# Designing a minibinder beside a tryptophan and its arginine neighbors

A tryptophan sits among arginines on a largely helical surface of our target, the protein annotated "Transcriptional regulatory protein, C terminal" from Streptosporangiaceae. A 64-residue minibinder is modelled with two helices against this site.

Target sequence: MSVQESVTLDPDSLGQGESAFPVVARCLSQFRLEVDGQPVSHWRAGKARALFQYLLVNRGRLVHKDRLHEVLWPERDDHGSSSLKVAVHAVRRVLTEVQDGDGFTLLHQNRGYLLRTDGAWVDIEEFERAFEQGRAAWVAKDHDRAIMWFQRTADLYTGDFLAGETGDWITEQRQWMRGTALRALSALRTETLESEDWPAAMHWCRRTLDLDPCHEGTYQTLMMMHGELGELGRVLSWYEVCRHRLRTDLGIEPSERTERLLAALMQGRSRMPLTSSRPR

Starting binder: MKDELRMKQKKDNKEYFKRIKKKLEKYLKDGSPENKKIVEEILETLEEVFGDDGEFSALLKEVR

The predicted pose of the binder on its target:
Amino acid sequence: MSVQESVTLDPDSLGQGESAFPVVARCLSQFRLEVDGQPVSHWRAGKARALFQYLLVNRGRLVHKDRLHEVLWPERDDHGSSSLKVAVHAVRRVLTEVQDGDGFTLLHQNRGYLLRTDGAWVDIEEFERAFEQGRAAWVAKDHDRAIMWFQRTADLYTGDFLAGETGDWITEQRQWMRGTALRALSALRTETLESEDWPAAMHWCRRTLDLDPCHEGTYQTLMMMHGELGELGRVLSWYEVCRHRLRTDLGIEPSERTERLLAALMQGRSRMPLTSSRPR
Amino acid sequence: MKDELRMKQKKDNKEYFKRIKKKLEKYLKDGSPENKKIVEEILETLEEVFGDDGEFSALLKEVR
Repeated sequence: MSVQESVTLDPDSLGQGESAFPVVARCLSQFRLEVDGQPVSHWRAGKARALFQYLLVNRGRLVHKDRLHEVLWPERDDHGSSSLKVAVHAVRRVLTEVQDGDGFTLLHQNRGYLLRTDGAWVDIEEFERAFEQGRAAWVAKDHDRAIMWFQRTADLYTGDFLAGETGDWITEQRQWMRGTALRALSALRTETLESEDWPAAMHWCRRTLDLDPCHEGTYQTLMMMHGELGELGRVLSWYEVCRHRLRTDLGIEPSERTERLLAALMQGRSRMPLTSSRPR
Repeated sequence: MKDELRMKQKKDNKEYFKRIKKKLEKYLKDGSPENKKIVEEILETLEEVFGDDGEFSALLKEVR
């Protein structure tokens, strides 16, 4: 019996895909609520959609009405809570009109609101769960399982949280989710390098640069791998892309380590060791 | 605002592709098989990074 069979994750343990759910919400990239494959776009109150999104991020947790006022109407000095009550009513009407009793449940408790997602597939919920499972597997030293969960995490990250929408709370959540995806990608780069799966390692390096075009360590890794393969044109071009992006986005030059790596690879001298640290 | 950022990125990449073109022309000047391989590898990498950029397509026409 092979080790692969003993450590192979049950596909069902990776969570259910969205096709198993009539109600689907996506927040990674543009926001989309779908019921039976049909998009929901008729939010009637101006803040109803934003209220639903904020509760979705905080799913399963009670959010006090004062916090909702602060987040959704940050520049208002409202004398009452009528704006929130209107938004809540609008959200309830949308959910009643588009789902048949399952999916999302909006509860009023203890002077706050709570959104339950038991009957829906929600990409940010799956993203967070996948990352947590990957971390748990890493702590348990089950690196094959950790890689499967981190790959799921990376695959779910199809774009910035609520792309095209504005708000301080959205910016904070975007930063957190991008950072989480980068942590999963870092684990994937490290593990595929250790297993000498160069095509996979290069893939995860490119995914990392999609999210952080100025991630200098990733350029160094690409340079090292292409140097190992004798592909000096690719070493040069990854260095040049790195320098271009650092200059245009950050106004800086590549680090001394990157310059020394380039010089060593172009002269055929010993390569700098690749980092083999595993994610924590 | 999104259109202005996109136009700035396009301008920055256009300047970058002009500099790269000059470097590729330098490599191709001696005609060696080694330099031709280097140029092709550079173009492959730039296509992976900038394949959706119309200014990169113009670079390919001018070099190839």

The structures here are computed, and the effect of each sequence change is inferred from those predictions, not measured. Each step is compared with the baseline, the best design so far.

## Helix 2 and the surface around W238

Does the binder's T45A variant lose affinity for the target?

Result: Yes, predicted affinity falls sharply. In the starting design, T45 hydrogen-bonds to the target's R234 and S237 while resting against S237 and W238. Alanine has no hydroxyl and less bulk, either of which could matter, and the variant cannot be placed reliably on the target.

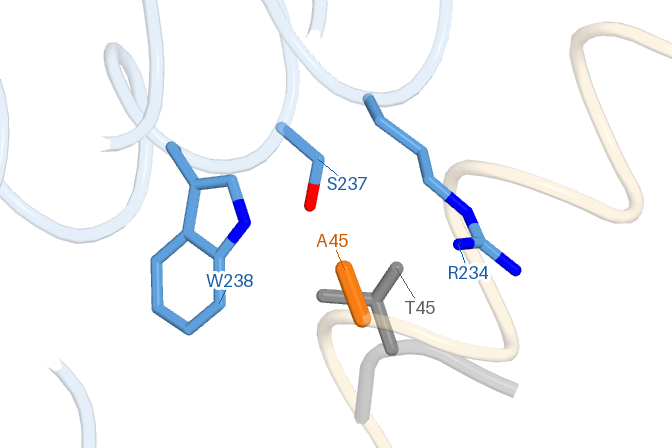
T45A beside target R234, S237 and W238, with the old side chain in gray, the new one in orange and target residues in blue. These views use one predicted model apiece and draw its polar contacts as dashes; the text follows the consensus of the predictions, so the two can differ.

How does T45R look for binding?

Result: Poor; modelled binding deteriorates greatly, and no dependable arrangement emerges. Arginine can donate hydrogen bonds, but it is probably too long for threonine's place and would bring positive charge close to the target's R234.

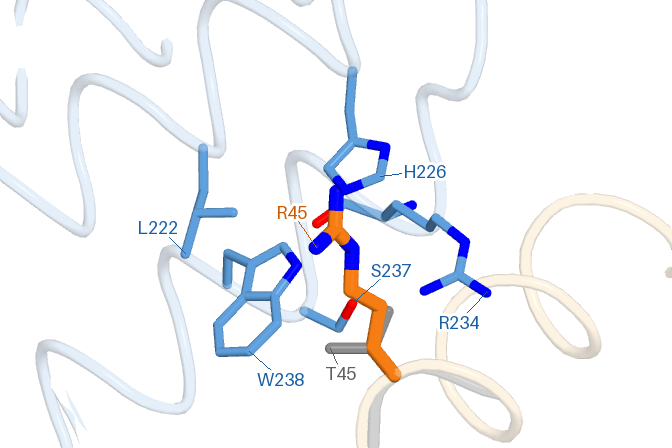
T45R laid onto the earlier design's pose, with target L222, H226, R234, S237 and W238.

Is D12M/I42L/E48A a gain-of-affinity combination?

Result: No, it greatly reduces predicted affinity. In the baseline, binder D12 touches target T248, I42 lies against G233 and S237, and E48 forms salt bridges with R206 and R234. The variant's position is uncertain. Losing the salt bridges is a plausible cause, but this step cannot separate the three substitutions.

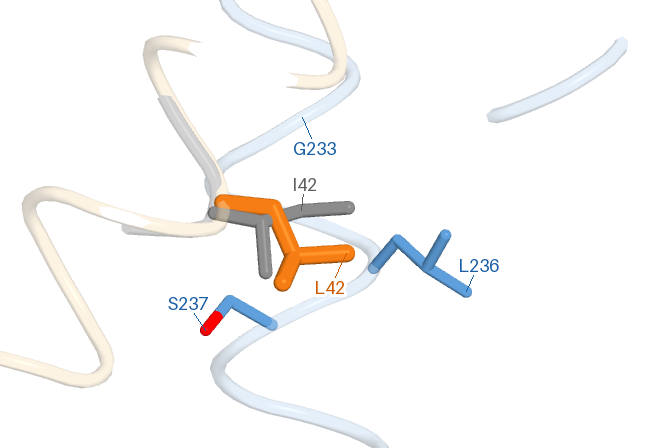
I42L, one of the three substitutions, beside target G233, L236 and S237.

Does E48K lose affinity?

Result: Yes, a large loss is predicted, with no convincing binding geometry. Lysine reverses the charge facing the target's R206 and R234, likely turning attraction into repulsion.

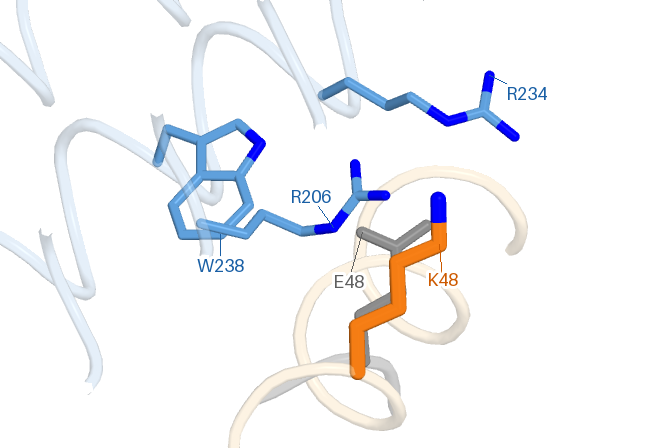
E48K with target R206, R234 and W238.

How does V49I look for binding?

Result: Poor; computed binding is far weaker. Isoleucine touches the target's W238 and V241 just as valine does, but binder T45 loses its hydrogen bond to S237. The extra carbon may nudge the helix out of its close fit.

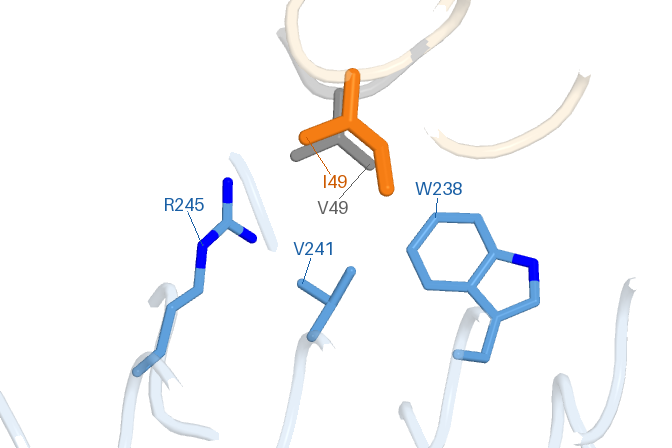
V49I next to target W238, V241 and R245.

Is E41Q a gain-of-affinity substitution?

Result: Yes, predicted affinity improves. Like the glutamate, Q41 lies along the target's E231, G233 and R234 and hydrogen-bonds to the G233 backbone. Removing a negative charge near E231 might help, though the unchanged contacts do not explain the gain. E41Q joins the baseline.

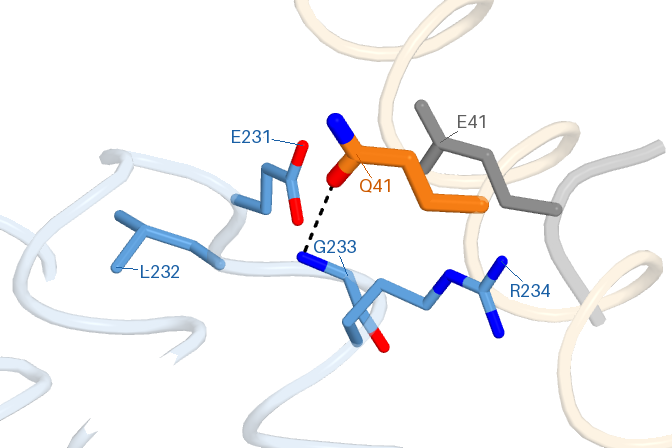
E41Q alongside target E231, L232, G233 and R234.

## Helix 1 and the charged contacts

Does Y16R lose affinity?

Result: Yes, modelled affinity drops steeply, and where the binder sits becomes unclear. Binder Y16 leans on the target's H244. Arginine gives up the aromatic ring and adds positive charge near R243 and R247, both possible reasons for the loss.

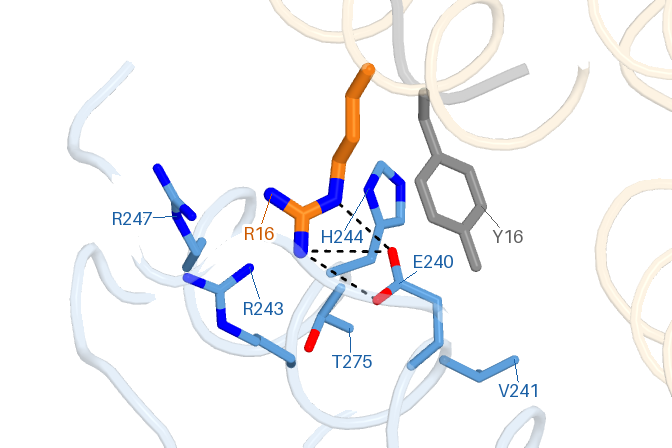
Y16R among target E240, V241, R243, H244 and R247.

Back on helix 2, how does E48D look for binding?

Result: Poor; binding is expected to be much weaker. In this baseline E48 pairs with the target's R234, and aspartate keeps that salt bridge, so the contacts offer no clear explanation. Aspartate's shorter reach and lower helix propensity are candidates. Charge alone appears insufficient here.

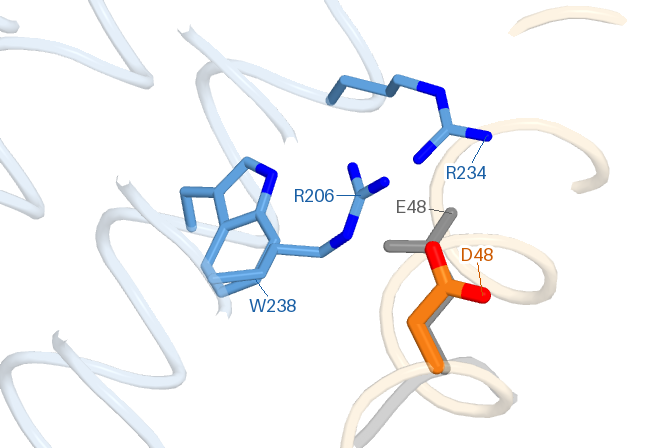
E48D with target R206, R234 and W238.

Is K23M a gain-of-affinity substitution?

Result: Yes, computed affinity rises. The lysine's salt bridge with target E240 gives way to methionine resting against the same residue. Binder I20 now touches E240 too, while R19 comes near the like-charged R247 of the target. Closer packing may be worth more here than an ion pair that competes with water. K23M is carried forward.

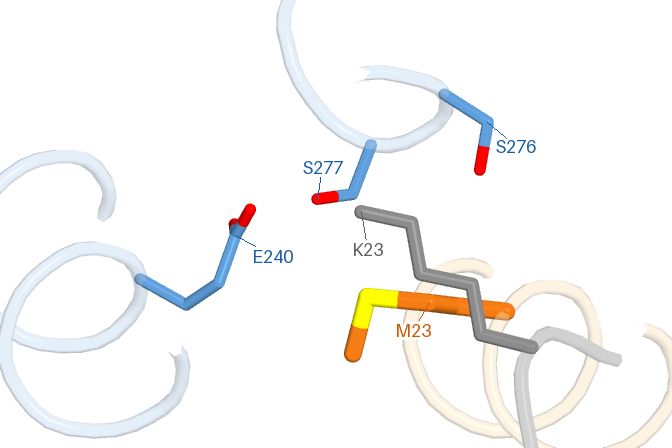
K23M near target E240, S276 and S277.

## The stretch from E231 to W238

Does the reversion Q41E lose affinity?

Result: No, predicted affinity is about the same. Both side chains touch the target's E231, G233 and R234 and hydrogen-bond to the backbone of L232 and G233. Binder K37 also gains a hydrogen bond to the target's G230 backbone. Glutamine's earlier advantage therefore seems to depend on context, since it is not evident with M23 present. The baseline keeps Q41.

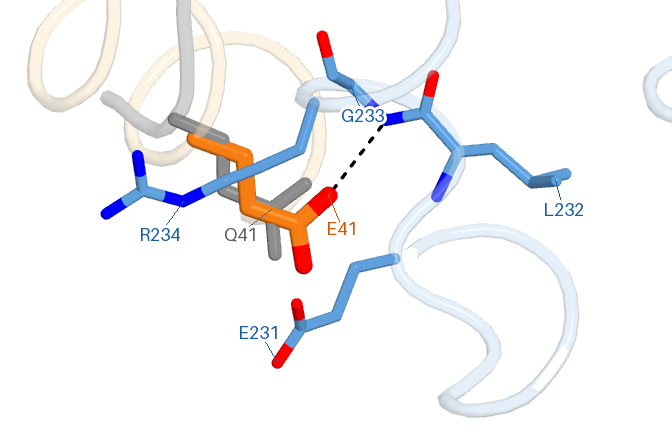
Q41E beside target E231, L232, G233 and R234.

How does T45E look for binding?

Result: Poor; modelled binding worsens greatly, and the complex has no trustworthy arrangement. An acid might seem a natural partner for the target's R234, yet it fares badly, as alanine and arginine do. Threonine's compact shape and its hydroxyl, which bonds to R234 and S237, probably matter together.

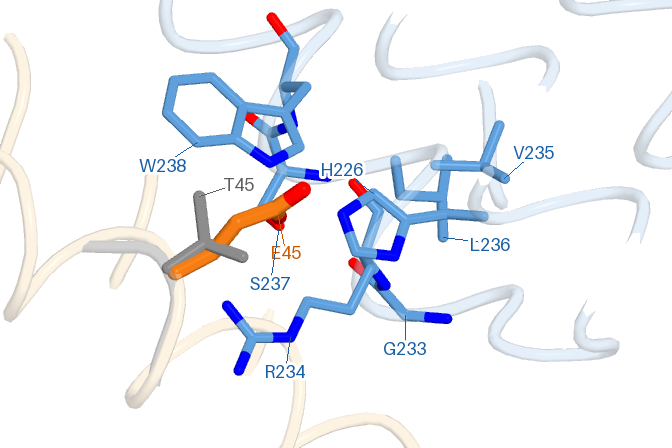
T45E superimposed on the earlier design's pose, with target H226, G233, R234, S237 and W238.

Is Y27V a gain-of-affinity substitution?

Result: No, it sharply reduces predicted affinity. Y27, on the binder's first helix, lies against target L236, whereas valine touches P273 instead. Binder M23 and I38 pick up contacts with L274 and M272, but I20 leaves E240 and Q41 loses its bond to the L232 backbone. The large ring may help seat both helices, a role the new contacts apparently cannot replace.

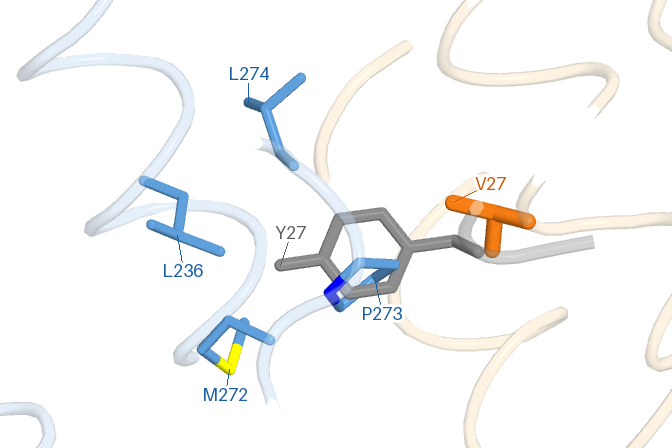
Y27V with target L236, M272, P273 and L274.

Does E44D lose affinity?

Result: No, affinity is predicted to be roughly preserved. E44 forms a salt bridge with the target's R234, which the shorter aspartate only grazes, and binder Q41 loses its bond to the L232 backbone. This bridge seems dispensable, perhaps because binder E48 also serves R234. The baseline keeps E44.

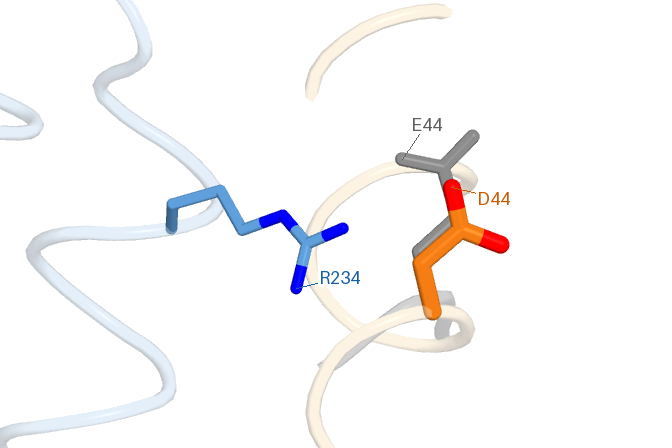
E44D and target R234.

## The patch around H244

How does Y16F/E55N/A58K look for binding?

Result: Promising: predicted binding improves. Binder Y16 touches the target's E240 and H244 and hydrogen-bonds to the E240 backbone. Phenylalanine gives up that bond, keeps the ring contacts and adds V241, while binder R19 is no longer close to target R247. Position 55, in a loop, and position 58, in helix 3, make no lasting target contact before or after. A better nonpolar fit is plausible, but no substitution can be credited individually. All three are kept.

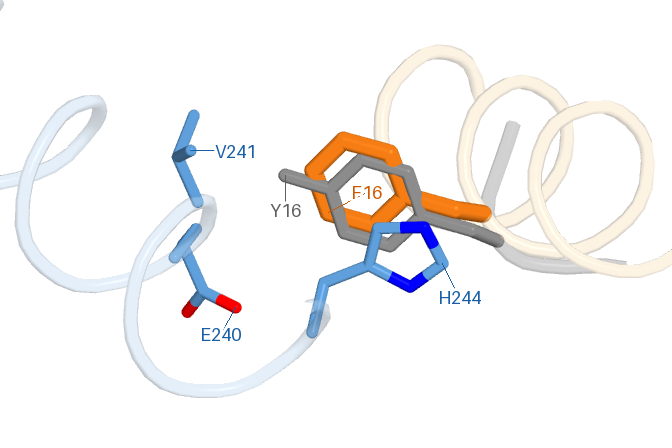
Y16F against target E240, V241 and H244.

## What this target wants from a binder

The best design carries Y16F/K23M/E41Q/E55N/A58K. It is predicted to bind far better than the start, with a confidently modelled interface.

Final binder: MKDELRMKQKKDNKEFFKRIKKMLEKYLKDGSPENKKIVEQILETLEEVFGDDGNFSKLLKEVR

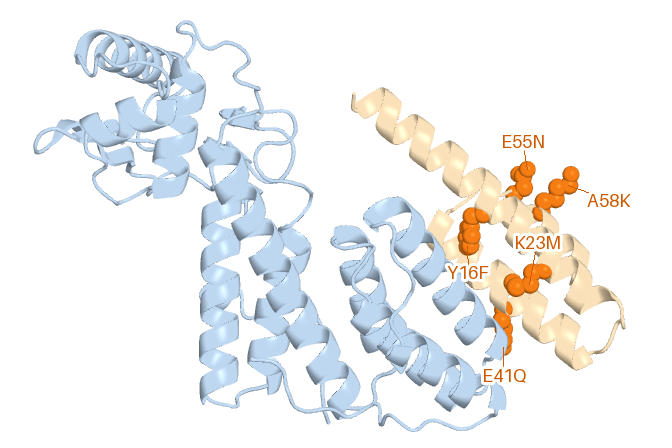
The whole final complex, with the target in pale blue, the binder in pale orange and side chains that differ from the start as orange spheres.

On the binder's helix 2, the predictions favor threonine at 45 to meet the target's R234, S237 and W238, a full-length glutamate at 48 for R234, and a compact valine at 49 against W238. Position 41 bonds to the target backbone and accepts glutamine or glutamate once M23 is present. Position 44 tolerates either acid.

On helix 1, they favor an aromatic ring at 16 against the target's H244, along with methionine at 23 and tyrosine at 27, both of which touch L236 in the final model. Binder R19 supplies a salt bridge to E240, though its value is untested.

The changes predicted to hurt are positive charge at 16, 45 or 48, alanine or glutamate at 45, and a small side chain at 27. Even conservative swaps deserve caution, since one carbon more at 49 or one fewer at 48 brings a large computed loss.